The target is a DUF3820 family protein.

Target sequence: MHDLSFGLHAECLYFPRLLNDTTAPAMTPETLELLVTREMPFGKYKGRILADLPGPYLNWFAREGFPKGELGGLLALMQEIDHNGLSDLLDPLRAKHGKPKPRH

Starting minibinder: QILGRREWIRMLKRVEKFMERNPGRLSRRVREIVEEIKSARKIIRKLERIISRDPGASPAFKILLPFQKGYLKMLEEELEEELQ

Predicted structure:
């Protein structure tokens, strides 16, 4: 069956920006959903979904190091999206989960 | 599989005719889908430019591109169904 021909989804393989990127976890459509559902568990913006974290805060992690594990990978992905002005990519996922962009 | 430029232009002409015949809620839904398609196409063009300018850029963009194309394909299928 040629469902296997959509191997582009299998290219959800890596976050090369993870702290020790010998092997990064695979990125999937579910990974992007976590950006609009997972909340920051600590710090100045505790309780905000990761997609709502300010760019300067994400940039601070990029300079100082992302946390290890899943949270660090999600923060690194969000920083890449924000840095490249791609945040509108998340709009359908925000709509799916009732998380519209903040006004400011 | 997603519509190319000529196919998209032809689809927009079909949308125009549909909206002439279907004022109201059906045209509002179709208009909403069309706007979502325009946004998705813009994002795809940006991703393609990033990947083209710097092939060594973050592999995340090579994953984001097929994700966004899948979303666009879904929108195109929804539009086709609404126009029938």
């Amino acid at each position: 069956m040629h469902d296997l021909s959509f191997g582009l989804h299998a290219e959800c393989l890596y976050f090369p920006r993870l702290l020790n990127d010998t092997t990064a976890p695979a990125m999937t459509p579910e990974t992007l959903e976590l950006l609009v559902t997972r909340e920051m568990p600590f710090g100045k913006y505790k309780g905000r979904i990761l997609a709502d974290l300010p760019g300067p805060y994400l940039n601070w992690f990029a300079r100082e190091g992302f946390p290890k594990g899943e949270l660090g990978g999600l923060l690194a992905l969000m920083q890449e999206i924000d840095h490249n002005g791609l945040s509108d990519l998340l709009d359908p996922l925000r709509a799916k989960h009732g998380k519209p962009k903040p006004r400011h | 599989q997603i519509l190319g430029r000529r196919e998209w232009i032809r689809m927009l002409k079909r949308v125009e005719k549909f909206m002439e015949r279907n004022p109201g809620r059906l045209s509002r839904r179709v208009r909403e889908i069309v706007e979502e398609i325009k946004s998705a196409r813009k994002i795809i063009r940006k991703l393609e430019r990033i990947i083209s300018r710097d092939p060594g850029a973050s592999p995340a963009f090579k994953i984001l591109l097929p994700f966004q194309k899948g979303y666009l394909k879904m929108l195109e299928e929804e539009l086709e169904e609404e126009l029938q």

Everything said here about structures and binding comes from computed predictions rather than measurements.

The first candidate makes the edits S58D+Q68A in the starting design. Binder Ser58, in a loop, grazes target Glu80, and Gln68, in helix 3, only brushes target Leu89. Predicted binding is weaker, and the starting design remains the incumbent. The candidate cannot be placed reliably on the target. An aspartate beside Glu80 could bring like charges together, although its effect cannot be separated from that of shortening Gln68.

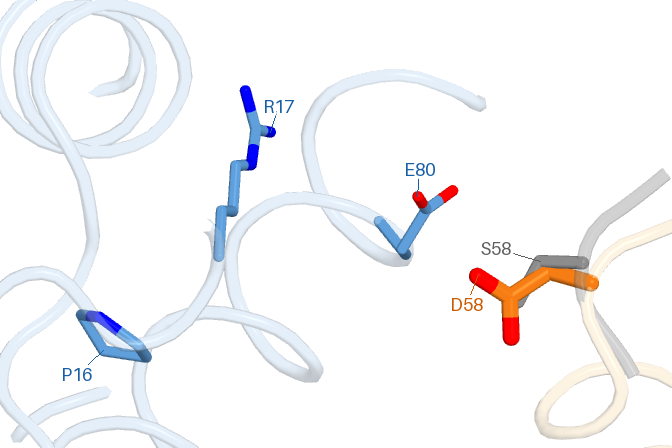
S58D near target Pro16, Arg17 and Glu80, with the old side chain in gray, the new one in orange and target residues in blue. In every panel, a dashed line is a polar contact in that particular model; a bond that most other predictions lack is treated as absent in the text.

L47R replaces a leucine in binder helix 2 that rests against target Leu86. The edit is predicted to destabilize the complex and is dropped. No dependable binding arrangement emerges, perhaps because a long, charged side chain substitutes poorly for a compact hydrocarbon against a nonpolar partner.

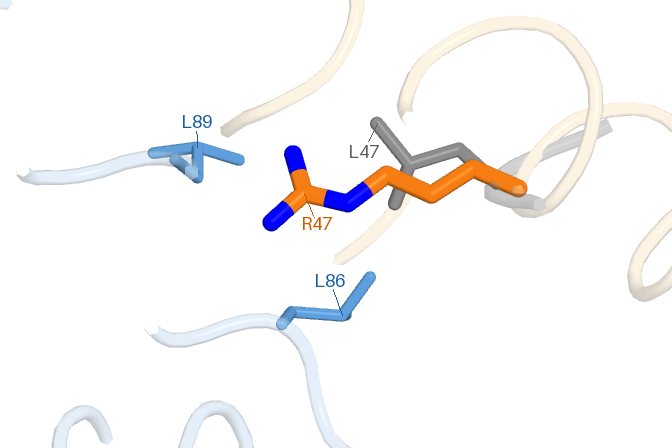
L47R with target Leu86 and Leu89.

F61Y adds a hydroxyl to binder Phe61, whose ring extends from helix 3 to target Asn84 and Leu86. The predicted effect is negative, so phenylalanine stays. The candidate's position on the target is uncertain. The site may favor the size and nonpolar character of the unmodified ring.

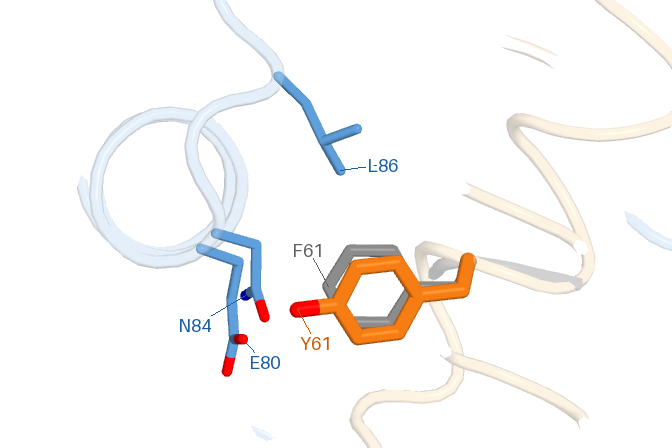
F61Y beside target Glu80, Asn84 and Leu86.

A60N changes a helix 3 alanine that makes only glancing contact with target Met27 and Leu77. This edit is expected to enhance affinity, and the candidate becomes the incumbent. The binder shifts on the target, with Asn60 lying against Leu77 and hydrogen bonding to target Glu80. Binder Ser58 now hydrogen bonds to Glu80 as well. The gain plausibly comes from supplying this carboxylate with neutral donors while extending the packing.

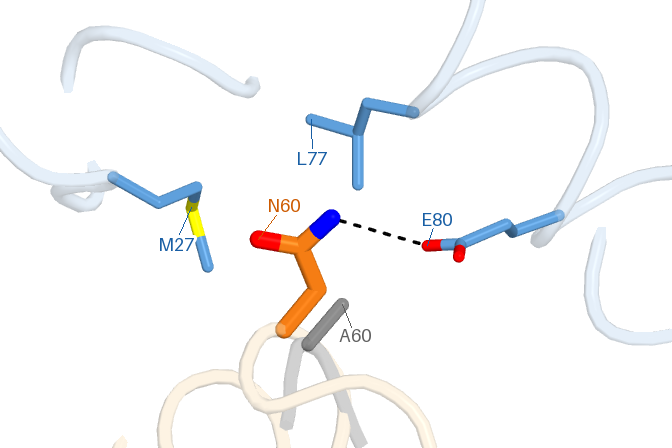
A60N among target Met27, Leu77 and Glu80.

L47F puts an aromatic ring in place of the binder leucine that meets target Leu86. Predicted binding is much weaker, and the incumbent stands. The modelled complex is too uncertain to assign contacts. Since phenylalanine is nonpolar, hydrophobicity alone appears insufficient here, and the size or shape of leucine probably matters.

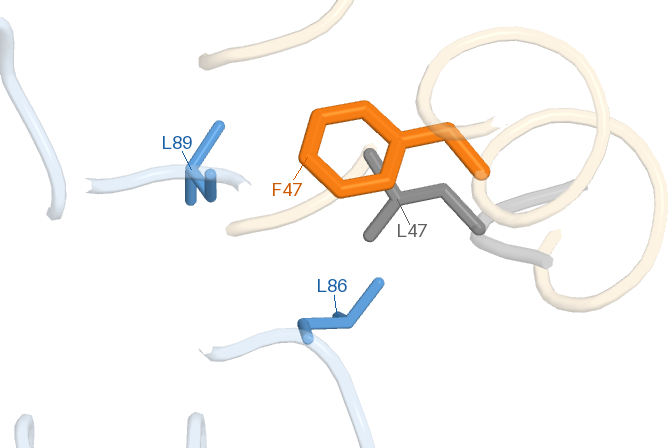
L47F next to target Leu86 and Leu89.

Q68N+Y71F alters two residues in binder helix 3, where Gln68 lightly touches target Leu89 and Tyr71 leans on target Pro92. The pair is expected to reduce affinity sharply and is discarded. It yields no trustworthy docking geometry. Both changes are chemically modest, removing a methylene and a hydroxyl respectively, and the earlier contacts do not explain so large an effect.

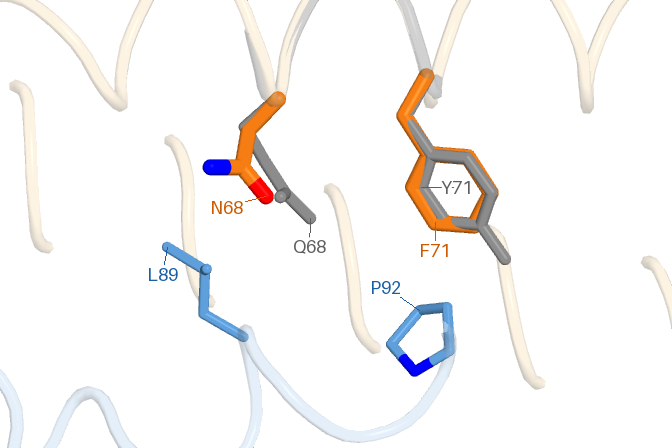
Q68N and Y71F with target Leu89 and Pro92.

N60R+Y71L exchanges binder Asn60, which contacts target Leu77 and hydrogen bonds to Glu80, together with the tyrosine on target Pro92. The combination is predicted to destabilize the complex, leaving the incumbent unchanged. No arrangement is well supported. Arginine could in principle pair with Glu80 but may be too long for the space asparagine occupies. Losing the flat ring against the proline is another possible cause.

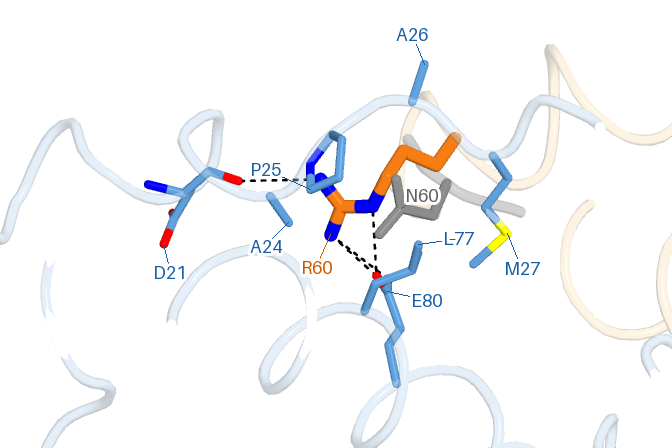
N60R near target Asp21, Ala24, Pro25, Ala26, Met27, Leu77 and Glu80.

In S39R+L64M, the binder's helix 2 serine has no persistent target partner, whereas its helix 3 leucine sits against target Met27, Leu32 and Leu89. Predicted binding is stronger, and both edits enter the incumbent. Met64 keeps the Leu89 contact and reaches target Ile81 in place of Met27 and Leu32. Arg39 forms no steady contact, while binder Lys46 gains a hydrogen bond to the backbone of target Asn84. Flexible, unbranched methionine may settle more easily into this hydrophobic patch, but neither edit is tested alone.

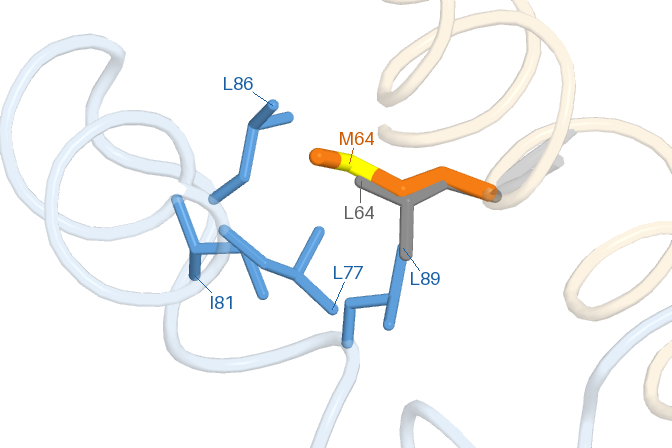
L64M among target Leu77, Ile81, Leu86 and Leu89.

I43V+F61W shortens the helix 2 isoleucine that contacts target Asp88 and Leu89 and enlarges the binder ring on target Asn84 and Leu86. The predicted effect is strongly negative, and neither edit is kept. The candidate finds no convincing placement. Valine could leave a gap and tryptophan could crowd its neighbors, possibilities that this pairing does not distinguish.

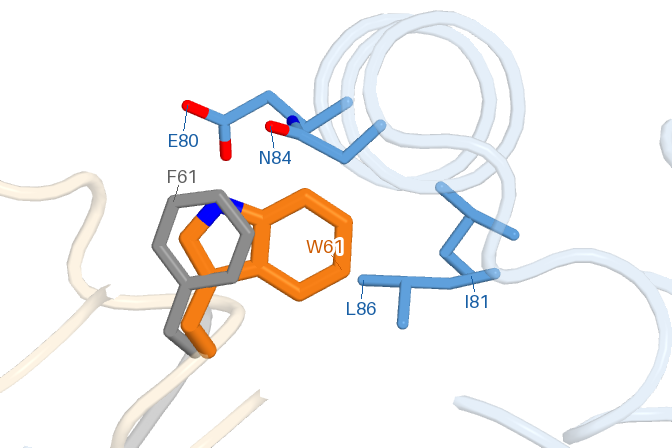
F61W with target Glu80, Ile81, Asn84 and Leu86.

S58N+M64F replaces binder Ser58, a hydrogen bond partner of target Glu80, and Met64, which nestles against target Ile81 and Leu89. The edits are expected to reduce affinity greatly, so the incumbent is retained. How the candidate would sit is unresolved. A rigid ring may not fit where leucine and methionine do, and asparagine may not reproduce the short reach of the serine hydroxyl.

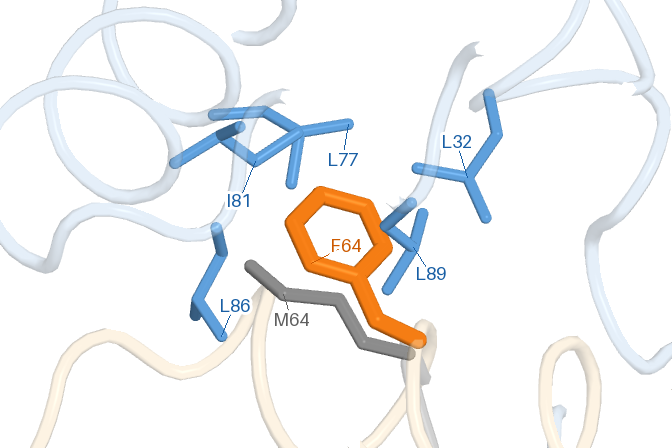
M64F surrounded by target Leu32, Leu77, Ile81, Leu86 and Leu89.

F61W next appears alone, replacing the binder phenylalanine against target Asn84 and Leu86. It is predicted to destabilize the complex severely and is set aside. Again there is no reliable binding mode. Tryptophan is thus sufficient for a large predicted loss, which leaves the effect of I43V unknown. Together with the tyrosine result, this suggests a site closely matched to phenylalanine.

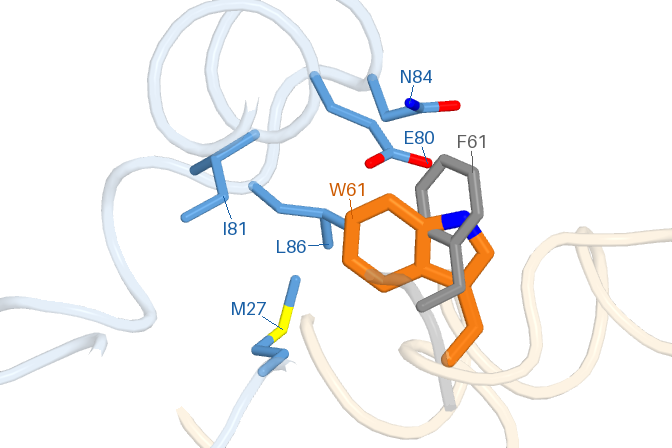
F61W near target Met27, Glu80, Ile81, Asn84 and Leu86.

E36V removes a negative charge from binder helix 2, at a position with no lasting target contact. The predicted effect is positive, and Val36 is carried forward. The valine has no steady partner either. Elsewhere, binder Ile43 gains contact with target Leu86, Asn60 and Met64 both reach target Met27, and Lys46 loses its hydrogen bond to the Asn84 backbone. The benefit is presumably indirect, perhaps through altered charge or helix packing.

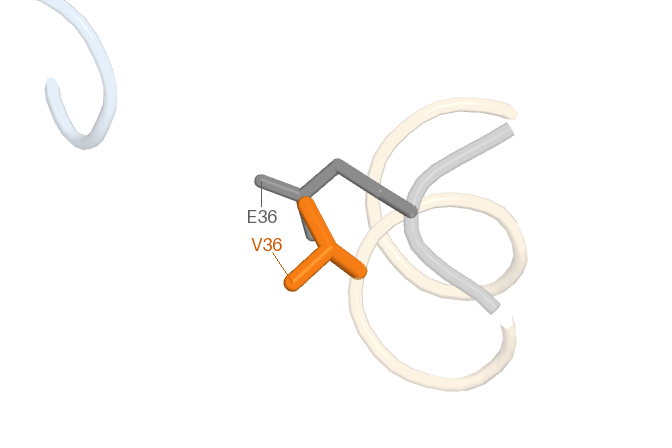
E36V, with no target residue close enough to be drawn.

I50V trims a methyl group from the helix 2 isoleucine that lies against target Asn84. Predicted binding is far weaker, and isoleucine is retained. Val50 still touches Asn84, but other contacts rearrange. Binder Asn60 leaves target Leu77, meets Ala26 and hydrogen bonds to the backbone of Pro25 and Met27. Binder Ile43 loses target Leu86, and Ile63 loses Met27. The exact shape of Ile50 may help seat the whole binder, and the added hydrogen bonds apparently do not compensate for the lost packing.

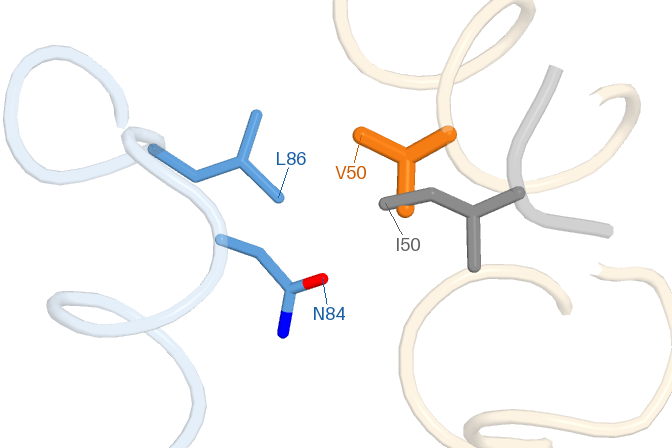
I50V beside target Asn84 and Leu86.

I50Y places a large aromatic side chain at the same binder contact with target Asn84. This edit is expected to reduce affinity substantially and is not adopted. The predictions settle on no credible placement. With both a smaller and a larger residue disfavored, the position seems to require a close steric fit.

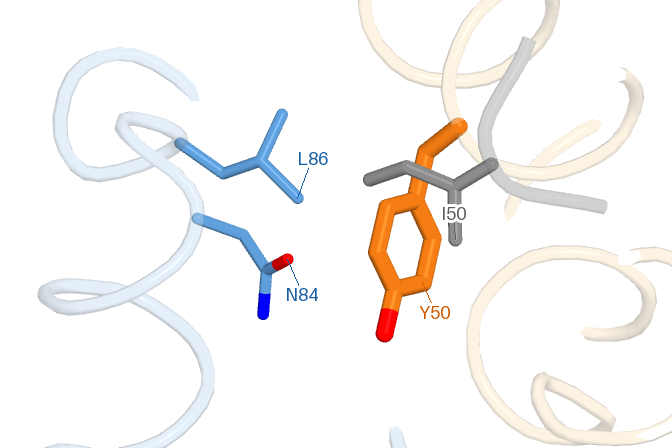
I50Y with target Asn84 and Leu86.

R39K+I63G changes binder Arg39, which by now skims target Asp88 and Asp91, and removes the helix 3 side chain of Ile63 from against target Met27. The pair is predicted to stabilize the complex and defines the new incumbent. Lys39 keeps a faint contact with Asp88, and Gly63 scarcely reaches Met27. The contacts offer no clear explanation, although they suggest that a bulky residue at position 63 is dispensable.

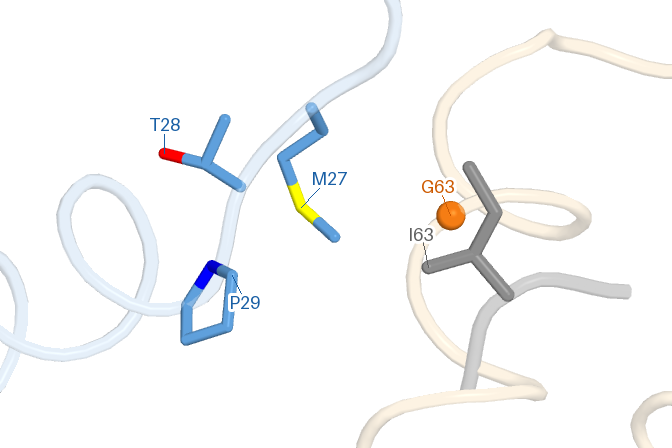
I63G near target Met27, Thr28 and Pro29.

K42R+P66A+G70N combines one edit in binder helix 2 with two in helix 3, all at residues lacking a consistent target partner. Together they are expected to enhance affinity, and all three are kept. The new side chains also make no steady target contact. Binder Lys46 regains its hydrogen bond to the target Asn84 backbone, while Ile43 releases Leu86 and Met64 releases Met27. Proline and glycine both tend to disrupt helices, so replacing them may steady helix 3, but no single edit can be credited.

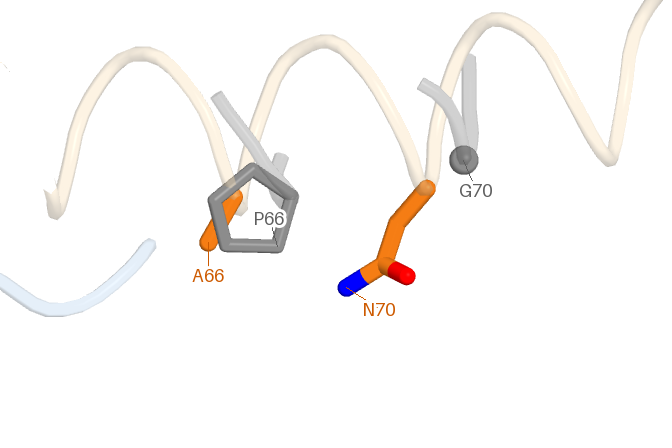
P66A and G70N, with no target residue near enough to be shown.

L47Y substitutes tyrosine for the binder leucine packed against target Leu86. The predicted effect is markedly negative, and Leu47 stays. The candidate has no well-defined position on the target. Arginine, phenylalanine and tyrosine differ in polarity but are all larger than leucine, making limited room a plausible common explanation.

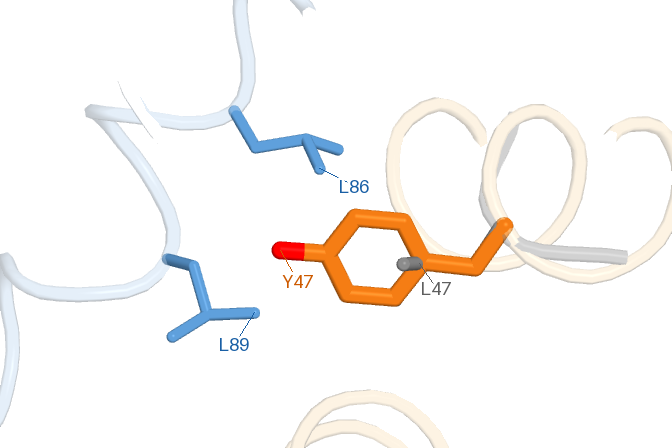
L47Y alongside target Leu86 and Leu89.

I43A+I50L alters two isoleucines in binder helix 2, the first contacting target Asp88 and Leu89 and the second target Asn84. Predicted binding is much weaker, and the incumbent holds. Ala43 no longer touches the target consistently, whereas Leu50 still meets Asn84. The lost packing at position 43 is a likely contributor. However, the valine candidate shows that keeping the Asn84 contact is no guarantee, so leucine's different branching may also matter.

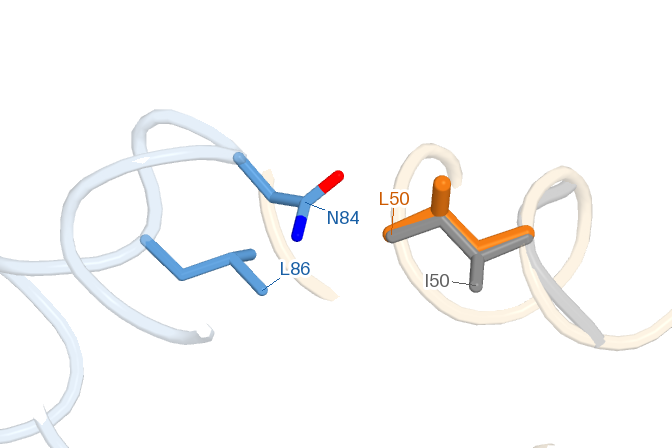
I50L against target Asn84 and Leu86.

V15A+F61K+Y71E spans the binder's three helices. Val15 has no regular target contact, Phe61 now covers target Glu80, Asn84 and Leu86, and Tyr71 rests on target Pro92. The combination is expected to reduce affinity and is not carried forward. Ala15 stays out of the interface, and Glu71 keeps the Pro92 contact. Lys61 packs against Glu80 and forms a salt bridge with it but gives up Asn84 and Leu86. Binder Met64 also gains contact with target Glu80, and Gln68 with Leu89. The ion pair may be a poor trade for aromatic packing, though the other edits could share responsibility.

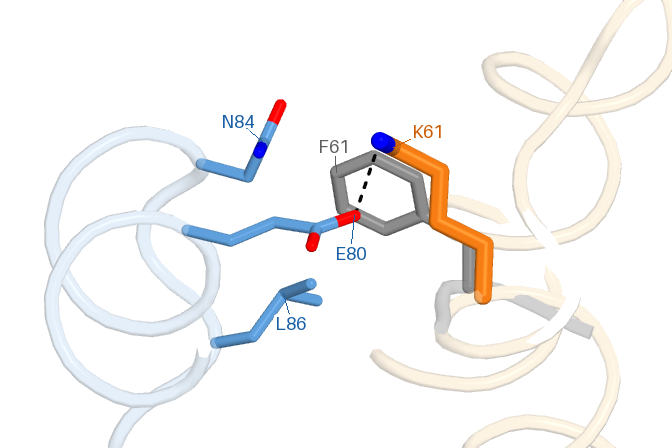
F61K with target Glu80, Asn84 and Leu86.

The best design overall is the incumbent formed by K42R+P66A+G70N. Relative to the start it carries E36V+S39K+K42R+A60N+I63G+L64M+P66A+G70N. Its predicted binding is far stronger, and its interface is modelled with confidence.

Final design: QILGRREWIRMLKRVEKFMERNPGRLSRRVREIVEVIKKARRIIRKLERIISRDPGASPNFKGMLAFQKNYLKMLEEELEEELQ

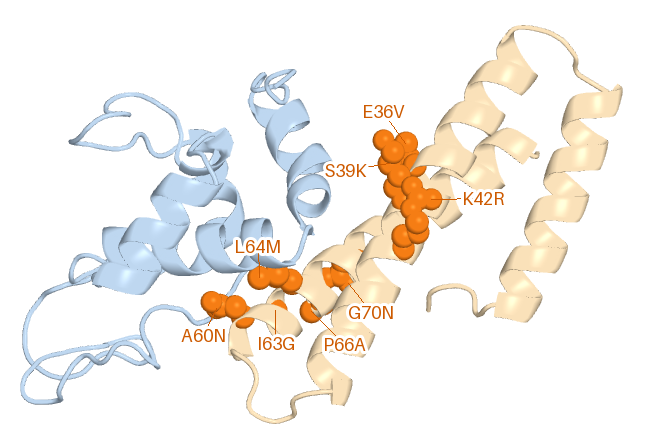
The final complex, with the target in pale blue, the binder in pale orange and side chains that differ from the start as orange spheres.

For this target, the predictions favor closely fitted nonpolar side chains from binder helices 2 and 3. Helix 2 supplies Ile43 against target Asp88 and Leu89, Leu47 against Leu86, and Ile50 against Asn84. Helix 3 supplies Phe61 across target Glu80, Asn84 and Leu86, a flexible Met64 against Ile81 and Leu89, and Tyr71 on Pro92. Binder Phe67, which is never varied, spans target Pro29, Leu32, Leu89, Pro92 and Leu93.

The favored polar contacts come from small neutral donors, binder Ser58 and Asn60, directed at target Glu80, with Asn60 also packing against Met27 and Leu77. Binder Lys46 lies on target Leu86 and hydrogen bonds to the backbone of Asn84 and Gly85. Edits outside the contact surface can also help in the predictions, including a set that removes proline and glycine from helix 3.

The predictions argue against larger residues at binder position 47, valine or tyrosine at 50, and tyrosine or tryptophan at 61. Weaker evidence, from combined edits, disfavors shortening Ile43, leucine at 50, a ring at 64, replacing Tyr71, and charged residues at 58, 60 or 61, even where a salt bridge to target Glu80 can form.